# Antibody Fv design against a Clostridium LytTR family protein

The starting design is an antibody Fv that sits across strands and neighbouring loops of its target, a LytTR family DNA-binding domain-containing protein from Clostridium. All structures and binding outcomes here are computed, and none comes from a measurement.

Target: MEKILVLAKDESALKDLREFIENHENIKEFQLNTEGKEEQNFNLGVNKLPISKDGSVYFINYEDILYINVKGRELNIVTYNATHTCEESLTFIENRLKGNTFMKCHRSYIVNLTKVNKITHWVNGIYLLELEGIEEKVPVSRSYYKDLKLILEI

Starting design: VH: EVQLVESGGGLVQPGGSLRLSCAASGFTSDFGYVHWVRQAPGKGLEWVASIFLVDGDTSYADSVKGRFTISADTSKNTAYLQMNSLRAEDTAVYYCARIEGDPETFTFINGFEYWGQGTLVTVSS VL: DIQMTQSPSSLSASVGDRVTITCRASQSVYNRLAWYQQKPGKAPKLLIYSASTLLSGVPSRFSGSRSGTDFTLTISSLQPEDFATYYCQQLFGKPHTFGQGTKVEIK

Folding the sequences together gives this model.
Amino acid sequence: MEKILVLAKDESALKDLREFIENHENIKEFQLNTEGKEEQNFNLGVNKLPISKDGSVYFINYEDILYINVKGRELNIVTYNATHTCEESLTFIENRLKGNTFMKCHRSYIVNLTKVNKITHWVNGIYLLELEGIEEKVPVSRSYYKDLKLILEI
Amino acid sequence: EVQLVESGGGLVQPGGSLRLSCAASGFTSDFGYVHWVRQAPGKGLEWVASIFLVDGDTSYADSVKGRFTISADTSKNTAYLQMNSLRAEDTAVYYCARIEGDPETFTFINGFEYWGQGTLVTVSS
Amino acid sequence: DIQMTQSPSSLSASVGDRVTITCRASQSVYNRLAWYQQKPGKAPKLLIYSASTLLSGVPSRFSGSRSGTDFTLTISSLQPEDFATYYCQQLFGKPHTFGQGTKVEIK
């Protein structure tokens, strides 16, 4: 028995998803069509990060995520409104974020590239990312900065 | 132990200038912000200006824009507020405050954790 | 600019009372709100940051909460050293505006 959990942003989004599924059996095509300006962030499983916490699975909109870090042994998913904790590893989360706007930028950090406003060199080849609406900075280590330059074409 | 000490306050005539200093000690890095906050006698707190110490990026309240300049000399662990074209409404105790980031975790406390004792600026004929 | 409206402007209370101070933002500031205590002739002292996180060393009788754009500072059992003026401050947008303050006086 195969179960698909779909979380819609509103009733309009849910209706659109139902019509697509009923008219098409190719889910991959639908996923590609949700990336346009007019498509808004649909609350589909492909646009959310699932995390396990206390025996439940929670879903966090990718657009709400600023960055993800590890402090001590705890993984933190930082959004504007809250920090969500989970017990998964940074590598596990990185794999779930494949093909998205997220990038591992430090051994302990993954950043949402769509939230980056400014890149500043600091010391010893470490760069700092300024994110929308927050004062904290996200580090980019030297080895990851090479990848960041390629991705951003800078 | 972390300390911030303001200096340079005093009595000045309208249209005059003063330069305030905020000397810092006990901080382990330049990873942080310095803010100036003022409080007129018997009044509340008003944010004035900020500087990010890593890149020198500055911001100002509209009430002081064009008249005040925040700067920092990290080699001296000192921030400055140059106040020009002073007006009676600039009379206040001026505090410096600092947000120090943790250079190992790159995190900040989203609040002004460290404050100096304040320095009084009086603008009077 | 984001306006921070604090209420009440003053209150009288006795030692042991539960005290609640509110702060409303004119637009969303998310959780980017701090609470400060200031005693006469002294610099402000940070109590709470990120709406509800207690700074290390601050007594546990202080707490902060958020509901949308409404923020609350609560002192569960007022102590003699808690008579002071309290300020909220938003740190989401510049200028980093403060509320006008709430003076807590002994009754």

Binder residues carry H: for the heavy chain or L: for the light chain, and target residues have no prefix. Numbering runs sequentially along each chain and follows no antibody scheme.

H:F31, H:F52, H:V54 and H:F106 cover a hydrophobic patch around W122 and L128, while H:D55 and H:D57 form salt bridges with K118. Both chains meet the loop from G133 to K137, through residues including H:Y33, H:F108, L:R32 and L:H96. The light chain also reaches a separate loop, where L:Y30 rests against Y80 and L:R66 hydrogen-bonds to N81.

1. Should H:F108Q be adopted, the target is predicted to be held far more tightly. The phenylalanine in CDR-H3 lies against E136 and K137, whereas the glutamine keeps only the contact with E136. Nearby, H:N110 gains a hydrogen bond to E136, L:H96 closes on E135 and H:F106 reaches the target's H106, although H:F31 leaves K137. A polar amide probably suits this charged loop better than a nonpolar ring does. This mutant becomes the parent sequence, the best design so far, on which further swaps are made and judged.

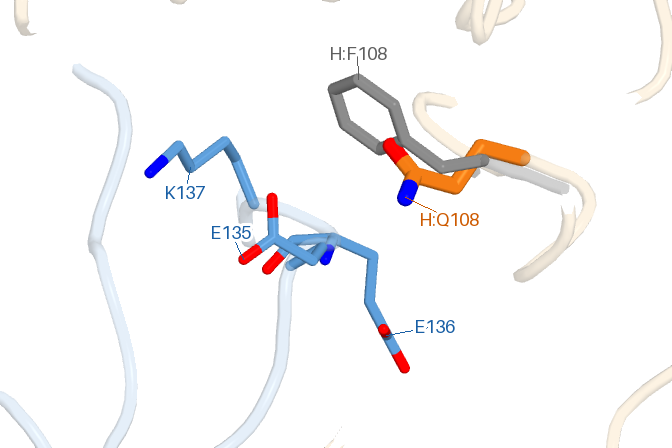
H:F108Q beside E135, E136 and K137, with the old side chain in gray, the new one in orange and target residues in blue. Dashes in these pictures mark polar contacts in a single prediction; a bond that most other predictions lack is treated as absent in the text.

2. The binder with L:R32Q is a far weaker predicted hit than the parent sequence. In CDR-L1, the arginine leans on I134 and forms a salt bridge with E136. The mutant cannot be placed reliably on the target, so the glutamine's contacts are unknown. A shorter, neutral side chain cannot supply that charge pairing, which is a likely reason for the loss. L:R32 stays.

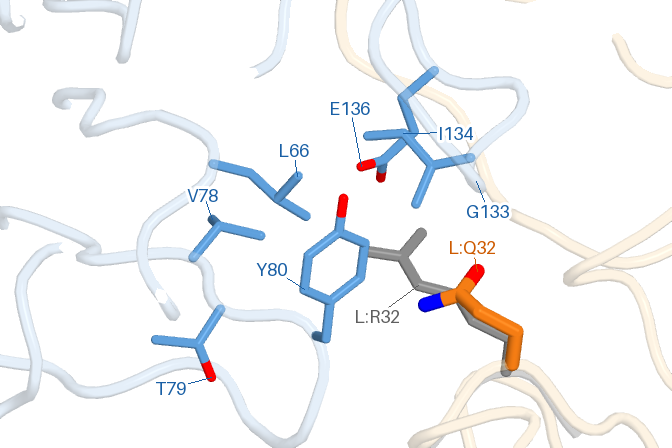
L:R32Q with surrounding target residues, including Y80, I134 and E136.

3. Following H:Y33T, the binder is expected to bind about as strongly as before. The CDR-H1 tyrosine touches E135 and hydrogen-bonds to its backbone and to K137, while the much shorter threonine makes no lasting contact. However, H:D30 gains a hydrogen bond to W122 and H:F31 returns to K137. These gains may offset the loss, or the tyrosine's bonds may be worth little more than bonds to water. The parent sequence keeps H:Y33.

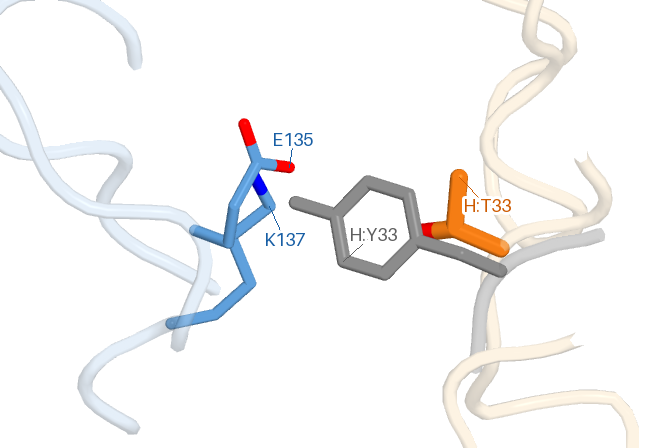
H:Y33T beside E135 and K137.

4. Assuming the binder acquires L:H96Y, the modelled complex is less stable. At this CDR-L3 position, histidine and tyrosine both sit against E135 and hydrogen-bond to it, so the contacts do not explain the difference. The larger ring may simply fit less comfortably. The swap is dropped.

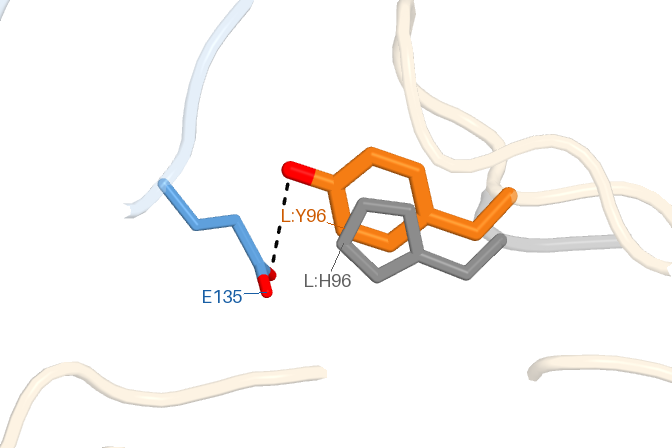
L:H96Y beside E135.

5. The sequence containing H:T107S is computed to bind with about unchanged tightness. The threonine in CDR-H3 only grazes N69, K71 and Y109, and the serine still brushes K71 and Y109. Serine keeps the hydroxyl and gives up a methyl group, which seems to matter little at the edge of the interface. H:T107 remains in the parent sequence.

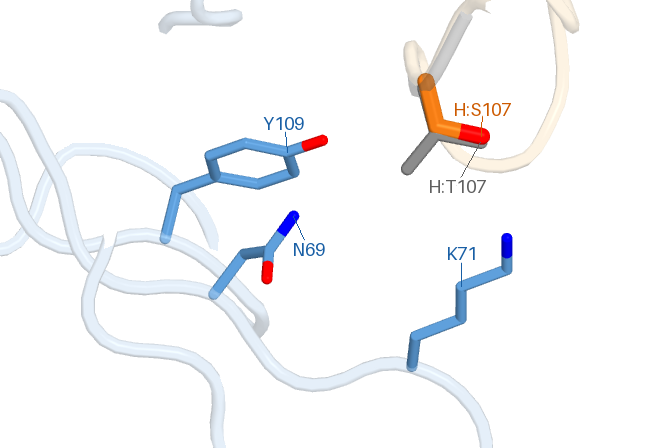
H:T107S near N69, K71 and Y109.

6. Should L:Y30L be adopted, the predicted hold on the target is far weaker. The CDR-L1 tyrosine rests against Y80, and the leucine spreads its contact over T79, Y80 and N81. Its neighbours lose out, as L:N31 no longer lies against N81 and L:F92 comes away from Y80. The flat aromatic ring may seat this loop against the light chain in a way that a branched side chain cannot, even one that touches more residues. L:Y30 is retained.

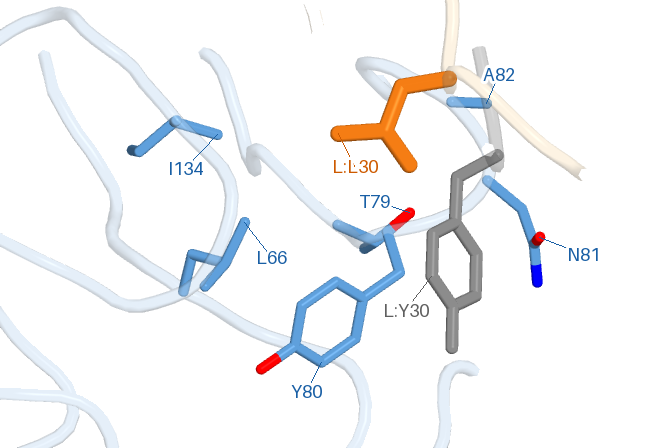
L:Y30L with target residues including T79, Y80 and N81.

7. The binder with L:N31I is a stronger predicted hit than the parent sequence. At this CDR-L1 position, both residues lie against N81 and make a backbone-to-backbone hydrogen bond with Y80. The isoleucine gives up the asparagine's side-chain hydrogen bond to the backbone of N81 and adds no new contact, so the contacts alone do not account for the gain. A nonpolar side chain may cost less to bury here, or its branching may steady the loop. The parent sequence now carries H:F108Q/L:N31I.

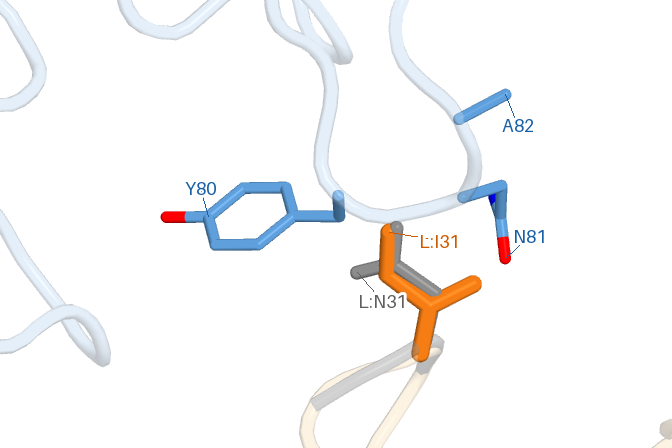
L:N31I beside Y80, N81 and A82.

8. Following L:I31S, the binder is predicted to bind more weakly. Serine keeps the backbone bond with Y80 and the contact with N81, and it restores the hydrogen bond to the N81 backbone. Farther off, H:P103 settles against W122. Both polar residues tried at this position make that extra bond, and both fare worse than isoleucine, which suggests that nonpolar bulk is worth more here. L:I31 stays.

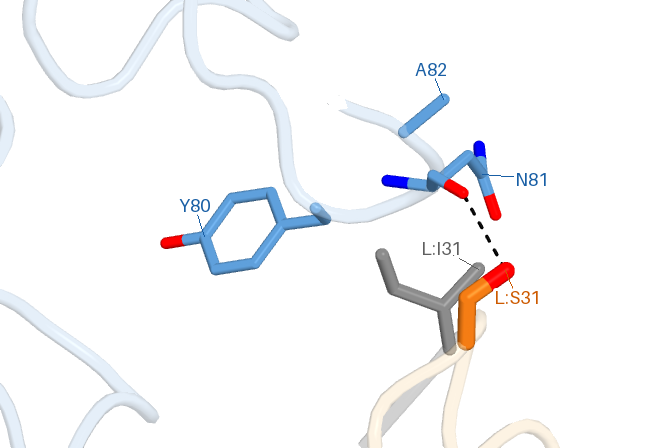
L:I31S beside Y80, N81 and A82.

9. Assuming the binder acquires H:F31Y, the complex is expected to be about as stable as before. In CDR-H1, either ring covers W122 and L128, and in the mutant H:P103 also meets W122 more closely. The added hydroxyl finds no hydrogen-bond partner on the target, so the shared ring probably does the work. The parent sequence keeps H:F31.

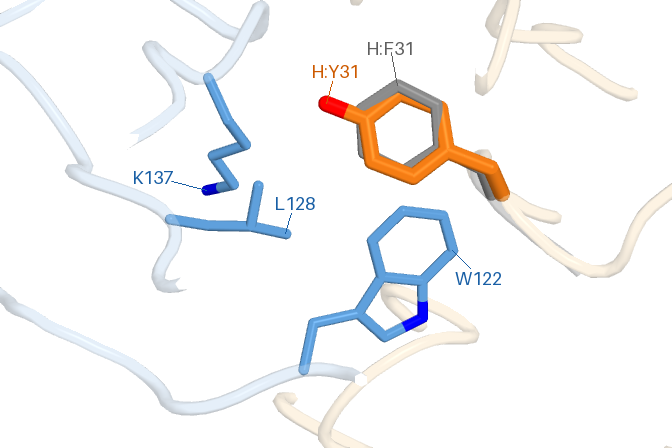
H:F31Y near W122, L128 and K137.

10. The sequence containing H:D102S is predicted to bind far more loosely. Neither aspartate nor serine holds a lasting contact with the target from this CDR-H3 position, so direct contacts offer no explanation. Elsewhere, H:F106 lifts off I126 and L128 and H:D55 loses its hydrogen bond to T120, while H:F31 picks up K137. The aspartate may help shape the loop that presents H:F106 to the hydrophobic patch. The swap is not carried forward.

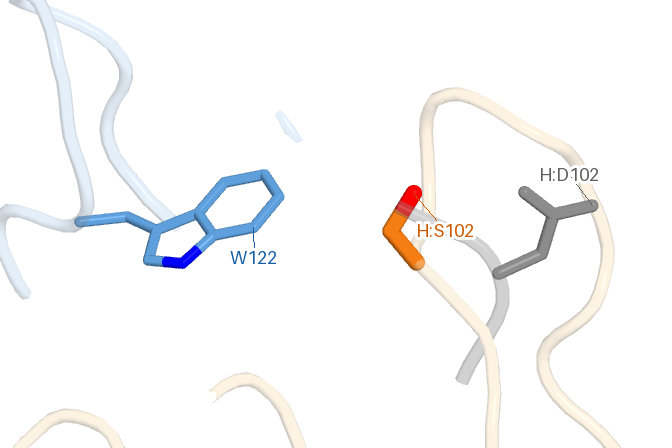
H:D102S shown with W122.

11. Should H:P103F be adopted, the target is expected to be held far more weakly. The proline in CDR-H3 only skims W122. The phenylalanine makes fuller contact with it, but H:F106 loses touch with L128. Proline restricts the backbone, so replacing it may loosen the loop, or the new ring may crowd H:F106. The parent sequence keeps H:P103.

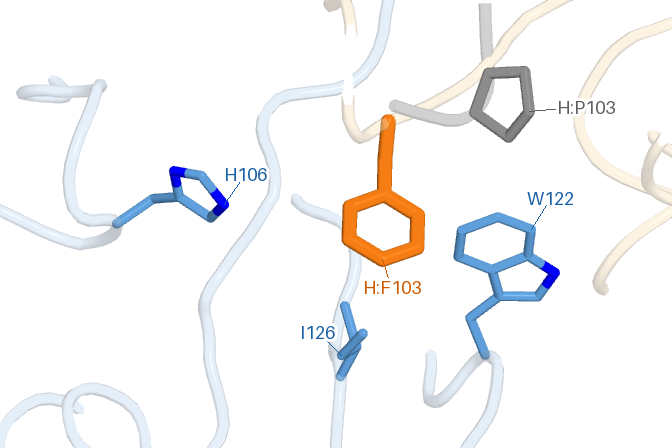
H:P103F near the target's H106, W122 and I126.

12. The binder with H:F106L is a far weaker computed hit than the parent sequence. From CDR-H3, the phenylalanine nestles among Y109, W122, I126, L128 and P139. Leucine keeps the nonpolar contact with only W122 and P139, although its backbone and that of H:T107 now hydrogen-bond to Y109. CDR-H2 is affected too: H:D55 loses its bond to T120, and H:D57 loses its salt bridge with K118 along with its close approach to the like-charged E130. The broad ring appears to fill this site better than the smaller leucine, and H:F106 stays.

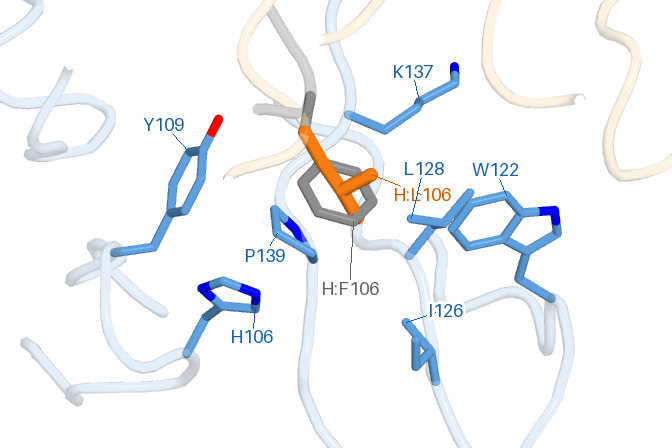
H:F106L among target residues including Y109, W122, I126, L128 and P139.

13. Following H:I99R, the binder is modelled as binding far more weakly. The isoleucine at the base of CDR-H3 has no persistent contact with the target. The arginine reaches E135 and forms salt bridges with it and E136, and the backbone of H:F106 gains a bond to Y109, but H:N110 loses its hydrogen bond to E136. The contacts look favorable on balance and do not explain so large a loss. Burying a long, charged side chain here may disturb the loop's support. The swap is dropped.

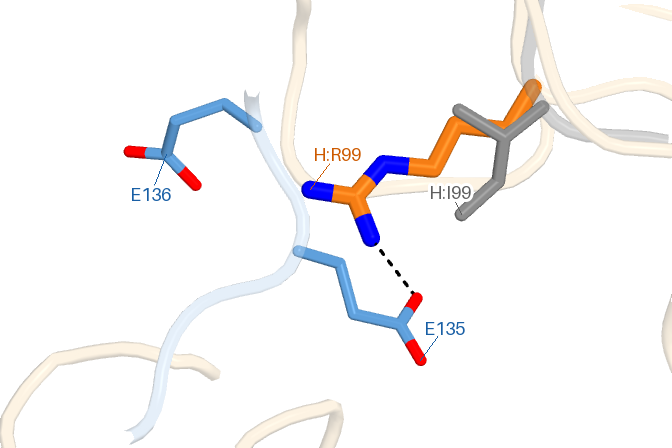
H:I99R beside E135 and E136.

14. Assuming the binder acquires H:F31V, the predicted complex is less stable. The CDR-H1 phenylalanine spans W122 and L128, whereas valine reaches only W122. H:D30 gains a hydrogen bond to W122, but H:Y33 loses its bond to the E135 backbone and H:F106 pulls away from Y109 and I126. Since tyrosine is tolerated here, the position seems to need the reach of an aromatic ring. H:F31 is retained.

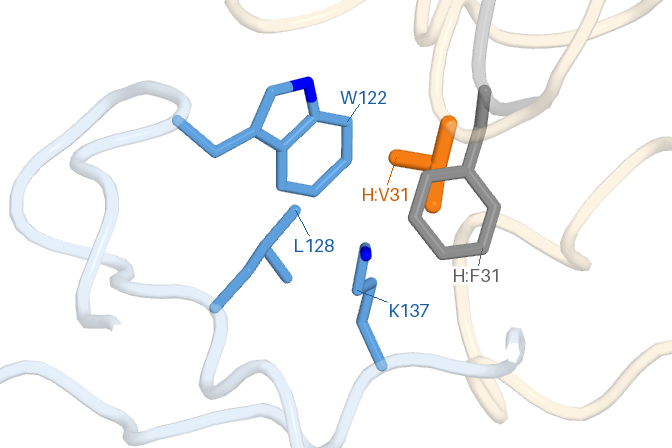
H:F31V near W122, L128 and K137.

The best design overall is H:F108Q/L:N31I. It is predicted to bind far better than the starting design, with moderate confidence in the modelled interface.

Final design: VH: EVQLVESGGGLVQPGGSLRLSCAASGFTSDFGYVHWVRQAPGKGLEWVASIFLVDGDTSYADSVKGRFTISADTSKNTAYLQMNSLRAEDTAVYYCARIEGDPETFTQINGFEYWGQGTLVTVSS VL: DIQMTQSPSSLSASVGDRVTITCRASQSVYIRLAWYQQKPGKAPKLLIYSASTLLSGVPSRFSGSRSGTDFTLTISSLQPEDFATYYCQQLFGKPHTFGQGTKVEIK

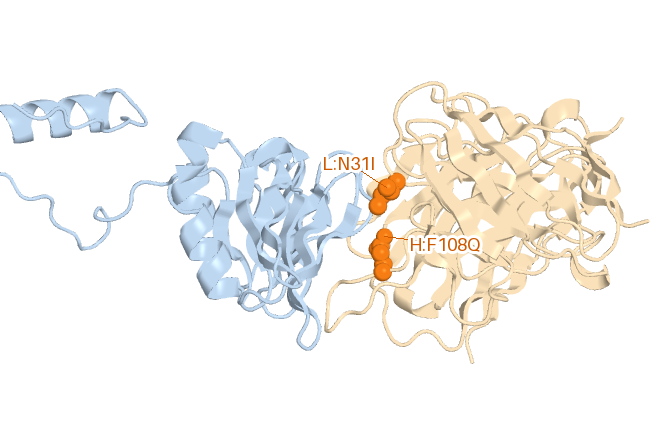
The final complex, with the target in pale blue, the binder in pale orange and the side chains changed by H:F108Q/L:N31I as orange spheres.

On the hydrophobic strands around W122 and L128, the predictions favor aromatic rings: phenylalanine at H:106, and phenylalanine or tyrosine at H:31. They also favor keeping H:I99, H:D102 and H:P103, which touch the target little but may shape CDR-H3. H:F52, H:V54, H:D55 and H:D57 contact the same face, though no mutant tests them.

Along the loop bearing E135 and E136, the predictions favor glutamine over phenylalanine at H:108, a positively charged arginine at L:32, and histidine over tyrosine at L:96. At Y80 and N81, they favor an aromatic tyrosine at L:30 beside a nonpolar isoleucine at L:31. H:33 and H:107 each accept a smaller hydroxyl-bearing residue with little predicted change.

The predictions argue against trading the rings at H:31, H:106 and L:30 for smaller aliphatic side chains, removing the charge at L:32, or replacing H:I99 or H:P103 with larger residues, even ones that make new contacts with the target.